User: The target is a CDI immunity protein domain-containing protein from Bacillota, and the binder is an antibody Fv made of a VH and a VL. Residues are numbered sequentially along each chain.
Target sequence: MMSFEQVIDIFGDYLALDTEMEVCKSRYGYIRVEFHGTGELPGYCSGMVCHTPKELFDLLLSDYESYLEIQRTKGCRNVTEEDKNEIAALCQSHLERWEKGNAR
Starting design, VH and VL: VH: QVQLQQPGAELVRPGASVKLSCKASGYDFKYHYMNWFKQRPDQGLEWIGRIIAFDGVTHYNQKFKDKAILTVDRSSSTAYMQLSSLTSEDSAVYYCTRTETRSYPSNALKYWGQGTSVTVSS VL: DVVMTQTPLSLPVSLGDQASISCRSSQTLLNSRGNNLLHWYLQKPGQSPKLLIYKASNRFSGVPDRFSGSGSGTDFTLKISRVEAEDLGVYFCSQALQLPFTFGGGTKLEIK

A model of the two together, with the target as the first chain:
């Protein structure tokens, strides 16, 4: 079964690009947190605790999809079918690595 | 695509409670905050709070902390807001909303339910 | 809480006029990435608000180019270059930098 660290490796490309969040180890698993450095949303809470590698994988896949959508649309237009297809292709690569890692 | 479905109207008595629903479709419900807003005539829009189904974490506007309770049902992709001890001041249209993305970049409220008109009358 | 102040509260116009709506915040809305987390919405009668302009100056998909947003920090403006009948309704600015999210009191764009 995949470890948390193997899941993080799958998303190494995404995590290197998205400077607005990080994944931190905790006593209870891994925590996905949003950027803390500038007080952009005082009282904003984004700590999502993942107790299993599957929870982390599912969360990071969702984050990556959302990130890709914003990169393509700049938030100023709706996604097209071409956008959806390209995003799905990139996400499929990560899904395949997850599936291969768990087939062992 | 993303849809947020709300009942059109609720008529309730003073002092009672009401539980408003917002049924979501077209996205992965678990990973996005559902926001709730109150709009009275001539009063603009007030943010009540938000909830995420991933772990049930909520954030409340302090003004509504003792008035509203936010819950979710993952199996039906439905968010709920219970309003208690209703008075005429609670008569308003209540919206559920979702942002453009689940992350930081804008927090723009792209997706809005049609609103539920709550009327508190004796 | 970040206080959002809109002016005017009512803006009567003739069709084809230019309209200008001001929105001011009690503190800067500029985030660490250089984005102003200030959004504009239009609410037509009997409808929910619709996103019009996001991050101060970016038109959302399907929004006509006669709408423009400008400003930074605490002072923002929405302009409509040639008002059409479909533009009538209530305009709201909102900040999305801090919880609670807050809205201006609205500006009703209406025919003289």
């Amino acid at each position: 079964m995949m470890s948390f660290e193997q899941v993080i490796d799958i998303f190494g490309d995404y995590l290197a690009l998205d400077t607005e969040m990080e994944v931190c180890k905790s006593r209870y698993g891994y925590i996905r947190v949003e950027f803390h450095g500038t007080g952009e949303l005082p009282g904003y809470c984004s700590g999502m605790v993942c107790h299993t590698p599957k929870e982390l994988f599912d969360l990071l896949l969702s984050d990556y999809e959302s990130y890709l959508e914003i990169q393509r649309t700049k938030g100023c237009r709706n996604v097209t079918e071409e956008d959806k297809n390209e995003i799905a292709a990139l996400c499929q690569s990560h899904l395949e690595r997850w599936e291969k890692g768990n087939a062992r | 695509q993303v849809q947020l479905q709300q009942p059109g109207a609720e008529l309730v008595r003073p002092g009672a409670s009401v539980k408003l629903s917002c049924k979501a479709s077209g996205y992965d419900f678990k990973y996005h905050y559902m926001n709730w807003f109150k709009q009275r005539p001539d009063q603009g829009l007030e943010w009540i709070g938000r909830i995420i189904a991933f772990d049930g974490v909520t954030h409340y506007n302090q003004k509504f902390k003792d008035k509203a309770i936010l819950t979710v049902d993952r199996s039906s992709s439905t968010a709920y807001m219970q309003l208690s001890s209703l008075t005429s001041e609670d008569s308003a249209v209540y919206y559920c909303t979702r942002t453009e993305t689940r992350s930081y970049p804008s927090n723009a409220l792209k997706y809005w339910g049609q609103g539920t008109s709550v009327t508190v009358s004796s | 809480d970040v206080v959002m102040t809109q002016t005017p509260l009512s803006l009567p116009v003739s069709l084809g006029d230019q309209a200008s709506i001001s929105c001011r915040s009690s503190q800067t809305l500029l985030n660490s990435r250089g984005n102003n987390l200030l959004h504009w919405y239009l609410q037509k009668p009997g409808q929910s608000p619709k996103l019009l302009i996001y991050k101060a100056s970016n038109r959302f998909s399907g929004v006509p180019d006669r709408f423009s947003g400008s400003g930074s920090g605490t002072d923002f403006t929405l302009k409509i270059s040639r008002v059409e009948a479909e533009d009538l309704g209530v305009y709201f600015c909102s900040q999305a930098l801090q919880l609670p999210f807050t809205f201006g009191g609205g500006t009703k764009l209406e025919i003289k």
These structures and binding calls all come from computation; none has been measured. Would R102H in the VH together with F60L in the VL make the binder better?

Model: Probably not; the pair is predicted to bind worse, so the start remains the best design so far. In the starting model, VH Arg102, in CDR-H3, forms a salt bridge with target Asp63 and hydrogen-bonds to the backbone of target Leu59, though it also sits near the like-charged target Arg32. VL Phe60, in CDR-L2, only grazes target Gly75, Cys76 and Asn78. Neither replacement is placed reliably, so the new contacts can't be read. Histidine is shorter than arginine and mostly uncharged, which may weaken the pairing with Asp63, but the two substitutions came together and can't be separated.

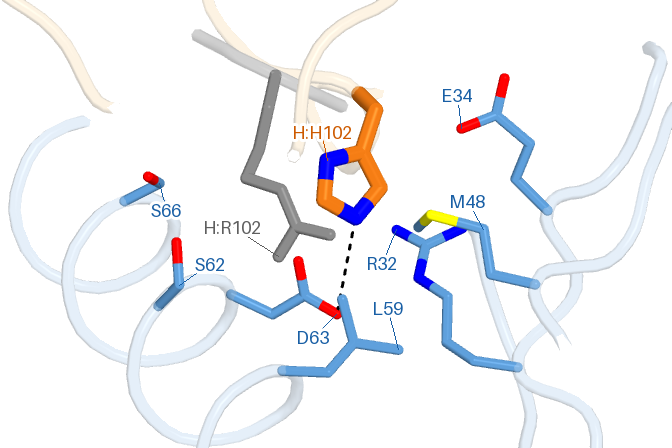
Close-up of VH R102H, with the old side chain in gray, the new one in orange and target residues, including Arg32, Leu59 and Asp63, in blue. In every panel, a dashed line is a polar contact in that particular model; some don't hold up in repeat predictions, and the text doesn't count them.

User: Does E100Y in the VH cost us anything in binding to the target?

Model: No, it is predicted to gain binding, and it becomes the best design so far. Glu100, in CDR-H3, sits close to target Glu69, where two negative charges should repel. Tyr100 instead hydrogen-bonds to Glu69 and packs against target Ser66 and Ile70. An uncharged aromatic ring with a polar hydroxyl plausibly suits this mixed patch better. The whole binder also shifts in the model: VH Arg102 gives up its hydrogen bond to the Leu59 backbone and now reaches target Tyr14, Asp18 and Met21, so the gain may not come from position 100 alone.

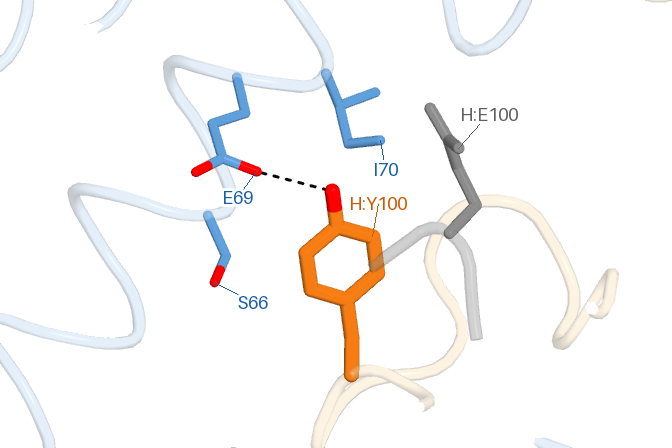
Close-up of VH E100Y, with the old binder laid onto the new pose and target Ser66, Glu69 and Ile70 drawn.

User: If you can, please tell me: with the VH F54V variant, does the binder become less sticky toward the target?

Model: Yes, much less sticky by prediction, so F54V is dropped. Phe54, in CDR-H2, packs on target Met48, Glu55 and Leu59. Val54 has no dependable position in the model, so its own contacts are unknown. The likely reason is size: valine is greasy too, but it is smaller and lacks the aromatic ring that covers this patch.

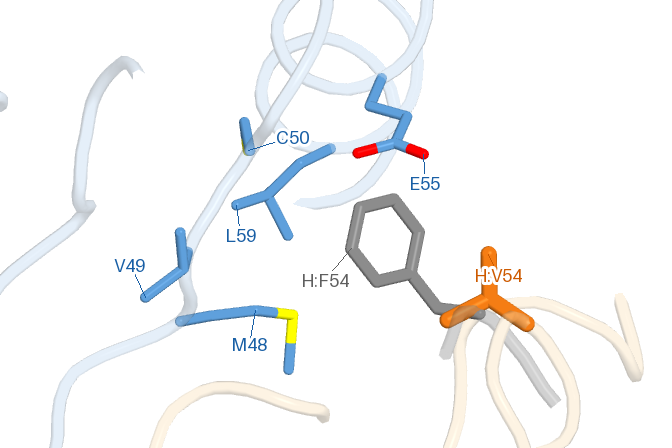
Close-up of VH F54V, with target residues including Met48, Glu55 and Leu59 drawn.

User: Would F54W, at that same VH position, make the binder better?

Model: Probably not; it looks unchanged, and the best design so far keeps Phe54. Trp54 still packs on target Met48, Glu55 and Leu59, and adds Cys50. A larger aromatic side chain seems to do the same job as phenylalanine here, with the extra contact bringing no predicted gain.

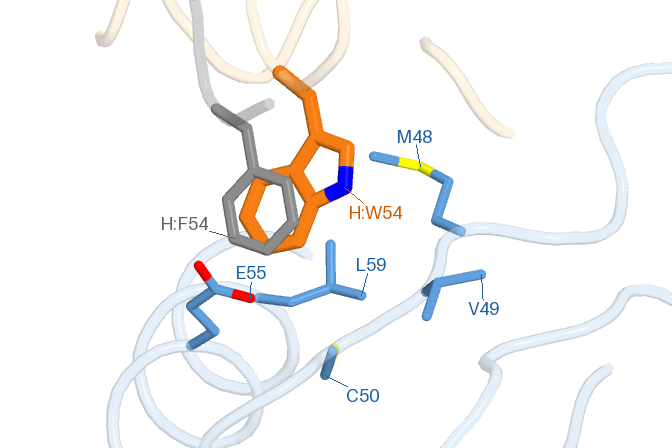
Close-up of VH F54W, with target residues including Met48, Cys50, Glu55 and Leu59 drawn.

User: Does N107S in the VH cost us anything in binding to the target?

Model: No cost; binding is predicted to hold, and the design is not replaced. Position 107 is in CDR-H3, but neither asparagine nor serine makes a lasting contact with the target, which fits the flat result. The model does lose a hydrogen bond between VH Ser103 and target Glu34, without any visible effect on the ranking.

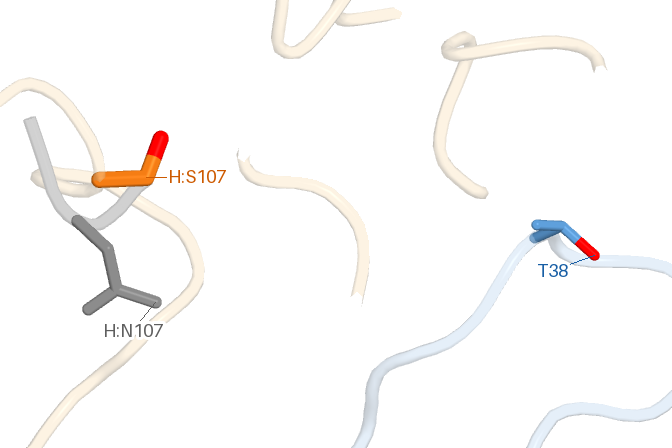
Close-up of VH N107S, with target Thr38 drawn.

User: If you can, please tell me: with Y111Q in the VH and Y54Q in the VL, does the binder become less sticky toward the target?

Model: No, it is predicted to become much stickier, and the double variant is now the best design so far. VH Tyr111, late in CDR-H3, only brushes target Asn78 and Val79; Gln111 hydrogen-bonds to Asn78. VL Tyr54, a framework residue beside CDR-L2, packs on target Gly75 and Cys76; Gln54 keeps the Gly75 contact, adds a hydrogen bond to that residue's backbone and lets go of Cys76. Glutamine's polar amide probably suits this loop, which offers polar groups. Which of the two substitutions matters more is unknown.

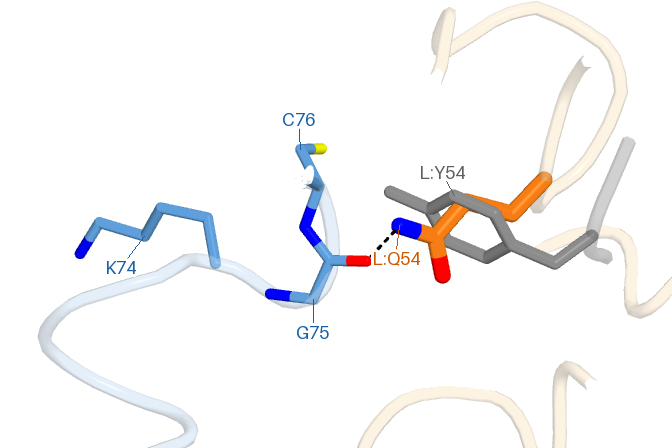
Close-up of VL Y54Q, with target Lys74, Gly75 and Cys76 drawn.

User: Would Y31L in the VH plus R33I in the VL make the binder better?

Model: Probably not; it looks far worse, and neither substitution is kept. VH Leu31, in CDR-H1, still packs on target Asp58, Leu59 and Ser62, just as Tyr31 does. The clearer loss is in CDR-L1, where VL Arg33 has a salt bridge with target Glu20 and Ile33 barely meets that residue. An uncharged side chain can't replace that charge pairing, which may explain part of the drop. Because the changes were paired, the leucine can't be cleared of blame.

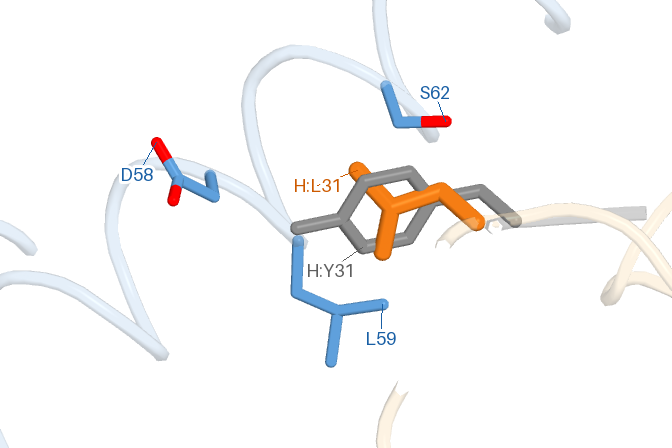
Close-up of VH Y31L, with target Asp58, Leu59 and Ser62 drawn.

User: Does G26N in the VH cost us anything in binding to the target?

Model: No cost; predicted binding holds, and Gly26 stays. This CDR-H1 position sits at the edge of the interface, and both glycine and asparagine make only slight contact with target Lys84. The model also loses the hydrogen bond from VH Gln111 to target Asn78, yet the ranking doesn't move. The added polar side chain seems to find nothing useful to hold.

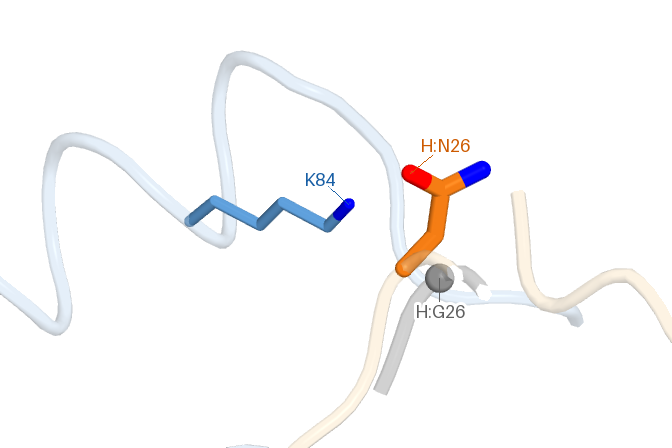
Close-up of VH G26N, with target Lys84 drawn.

User: If you can, please tell me: with T101I in the VH and R33K in the VL, does the binder become less sticky toward the target?

Model: No, it is predicted to be stickier, and both substitutions carry forward in the new best design so far. VH Thr101, in CDR-H3, hydrogen-bonds to target Arg32 and packs on Met48; Ile101 trades the hydrogen bond for packing on both residues. VL Lys33 keeps the salt bridge with target Glu20, though it no longer packs there as Arg33 did. Isoleucine's greater greasy surface may help beside Met48, but the contacts don't show how much each change contributes.

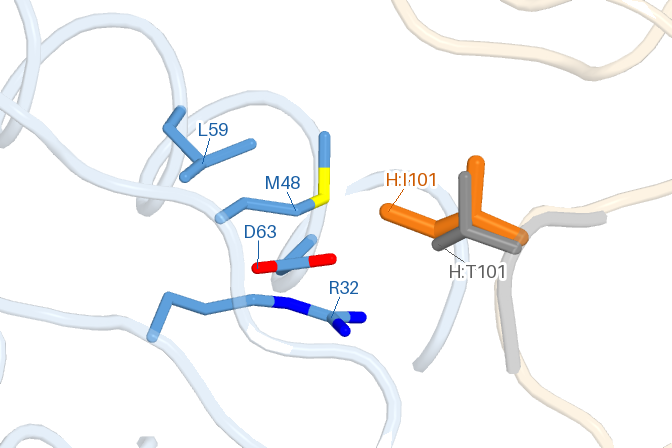
Close-up of VH T101I, with target residues including Arg32 and Met48 drawn.

User: Would Y31A in the VH make the binder better?

Model: Probably not; it looks far worse, so Tyr31 stays. Tyr31 packs on target Asp58, Leu59 and Ser62, while Ala31 only skims Ser62. Alanine is probably too small to fill the space. This time the substitution stands alone, so the predicted loss traces to position 31, even though some contacts elsewhere shift as well.

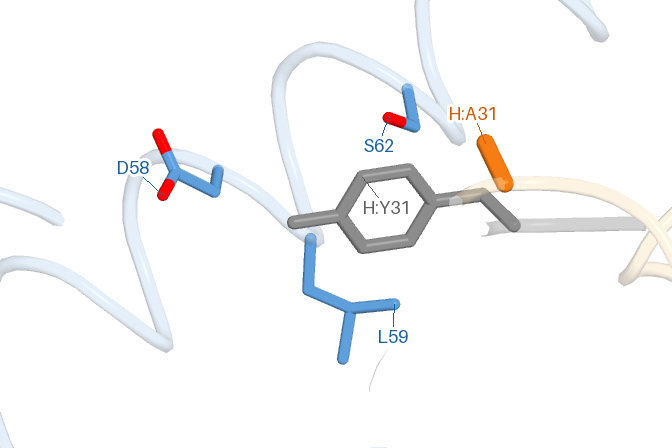
Close-up of VH Y31A, with target Asp58, Leu59 and Ser62 drawn.

User: Does R102Q in the VH cost us anything in binding to the target?

Model: No, it is predicted to gain binding, and Gln102 joins the best design so far. In the current pose, Arg102 forms salt bridges with target Asp18 and Glu34 but also lies near the like-charged Arg32. Gln102 gives up those salt bridges, hydrogen-bonds to both the side chain and backbone of target Asp63, and packs on Ile70. Removing the positive charge near Arg32 while keeping a polar group may explain the gain.

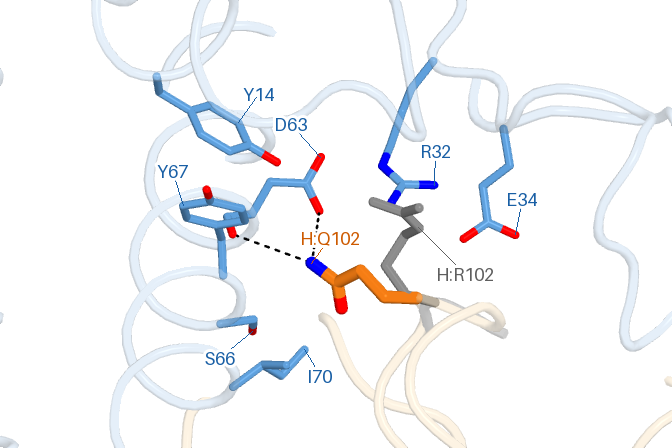
Close-up of VH R102Q, with target residues including Arg32, Glu34, Asp63 and Ile70 drawn.

User: If you can, please tell me: with K110Y in the VH and Q98S in the VL, does the binder become less sticky toward the target?

Model: No, it is predicted to be equally sticky, and the pair is not adopted. VH Lys110, in CDR-H3, packs on target Gly75; Tyr110 touches Gly75, Arg77 and Asn78 only lightly. VL Gln98, in CDR-L3, has no stable target contact, whereas Ser98 packs on Pro42. Around them, Gln111 and VL Gln54 lose hydrogen bonds while VL Gln54 and Phe60 gain packing. These gains and losses may offset one another.

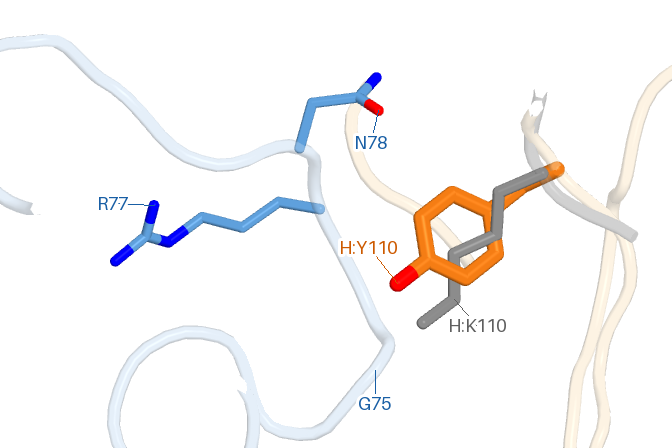
Close-up of VH K110Y, with target Gly75, Arg77 and Asn78 drawn.

User: Would F54N in the VH make the binder better?

Model: Probably not; it looks worse, and Phe54 remains. Phe54 now packs on target Met48 and Leu59, while Asn54 has only a faint contact with Met48. A small polar side chain is likely a poor match for these greasy neighbors. VH Tyr104 picks up packing on Ile70, but that doesn't rescue the prediction.

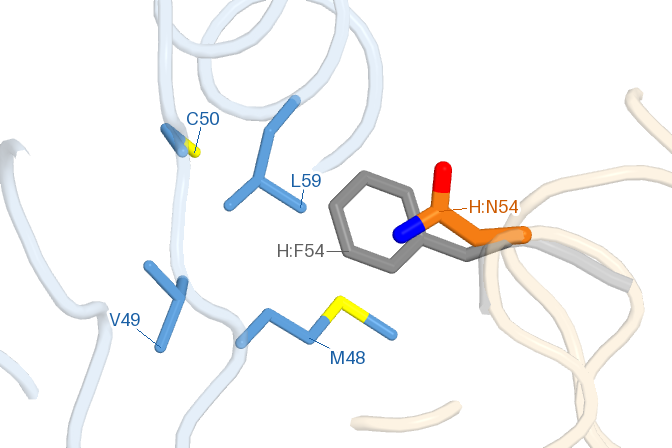
Close-up of VH F54N, with target residues including Met48 and Leu59 drawn.

User: Does S103N in the VH together with R59F in the VL cost us anything in binding to the target?

Model: No cost; binding is predicted to hold, and the best design so far is unchanged. VH Ser103, in CDR-H3, hydrogen-bonds to target Glu34 through both its backbone and its side chain. Asn103 keeps both bonds and adds packing on Glu34 and Thr38. In CDR-L2, VL residue 59 hardly meets target Cys76 as either arginine or phenylalanine. Keeping the polar link to Glu34 may be why little changes.

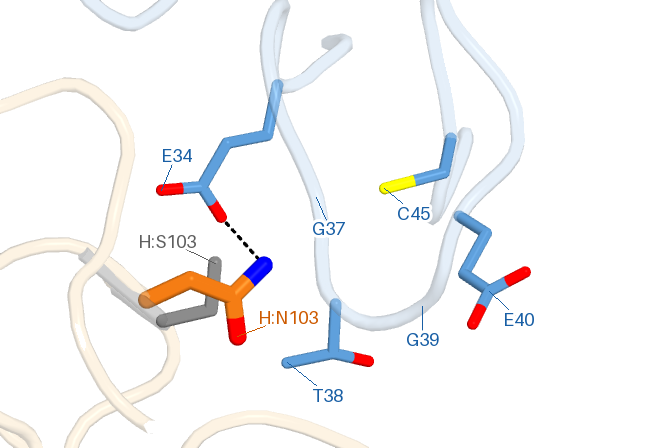
Close-up of VH S103N, with target residues including Glu34 and Thr38 drawn.

User: If you can, please tell me: with the VH Y33F variant, does the binder become less sticky toward the target?

Model: Yes, far less sticky by prediction, and Tyr33 is retained. Neither side chain at this CDR-H1 position makes a firm contact with the target, so direct contacts don't explain the result. The substitution removes only a hydroxyl, yet the modelled pose shifts. Tyr100 loses packing on target Glu69, Ile101 loses Arg32, and Gln102 loses its hydrogen bond to the Asp63 backbone. Tyr33 may support the binding pose indirectly, but that is a guess.

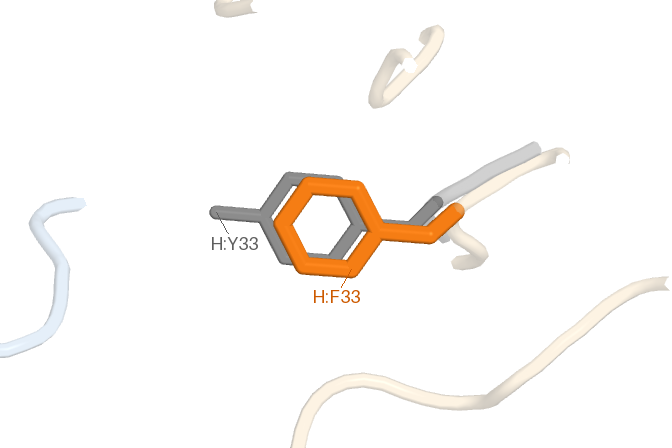
Close-up of VH Y33F, with the old binder laid onto the new pose and no target residue near enough to be drawn.

User: Which design ends up as the overall best?

Model: It is the one that carries E100Y, T101I, R102Q and Y111Q in the VH, with R33K and Y54Q in the VL. Its predicted binding is far better than the start's.
Best design, VH and VL: VH: QVQLQQPGAELVRPGASVKLSCKASGYDFKYHYMNWFKQRPDQGLEWIGRIIAFDGVTHYNQKFKDKAILTVDRSSSTAYMQLSSLTSEDSAVYYCTRTYIQSYPSNALKQWGQGTSVTVSS VL: DVVMTQTPLSLPVSLGDQASISCRSSQTLLNSKGNNLLHWYLQKPGQSPKLLIQKASNRFSGVPDRFSGSGSGTDFTLKISRVEAEDLGVYFCSQALQLPFTFGGGTKLEIK

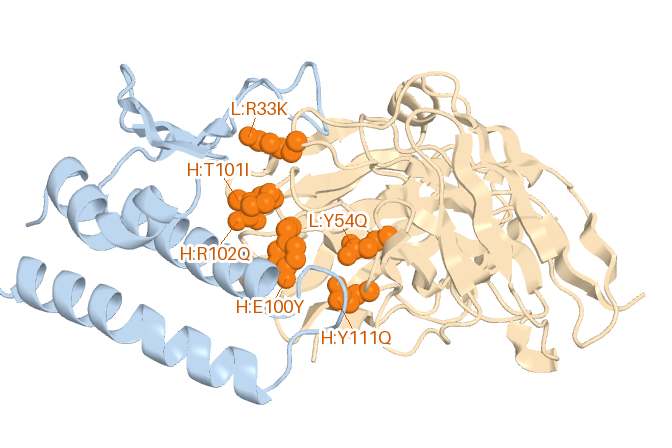
The whole final complex, with the target in pale blue, the binder in pale orange and the side chains that differ from the start as orange spheres.

User: So what does this target want from a binder?

Model: The predictions favor a large aromatic side chain at VH 54, against target Met48 and Leu59: phenylalanine and tryptophan rank alike, while valine and asparagine fall behind. They also favor tyrosine at VH 31, over Asp58, Leu59 and Ser62. Alanine there loses heavily; leucine did too, but only alongside a VL change.

In CDR-H3, tyrosine at 100 suits Glu69 and Ile70 better than a negative charge does. Glutamine at 102 suits Asp63 and avoids placing a positive charge near Arg32. Isoleucine at 101, beside Arg32 and Met48, looks helpful, though it arrived together with VL R33K.

On the VL, a positive side chain at 33 pairs with Glu20. Both arginine and lysine manage this; isoleucine doesn't, although its poor result was shared with Y31L. Glutamines at VH 111 and VL 54 suit the polar loop around Gly75 and Asn78, but they were only tried as a pair.

What to avoid, then, is shrinking the aromatic residues at VH 31 and 54, putting a negative charge beside Glu69, or disturbing VH Tyr33, which matters in the predictions despite having no firm target contact. VH 26 and 107 look tolerant of the single substitutions tried, and so may be less rewarding places to search.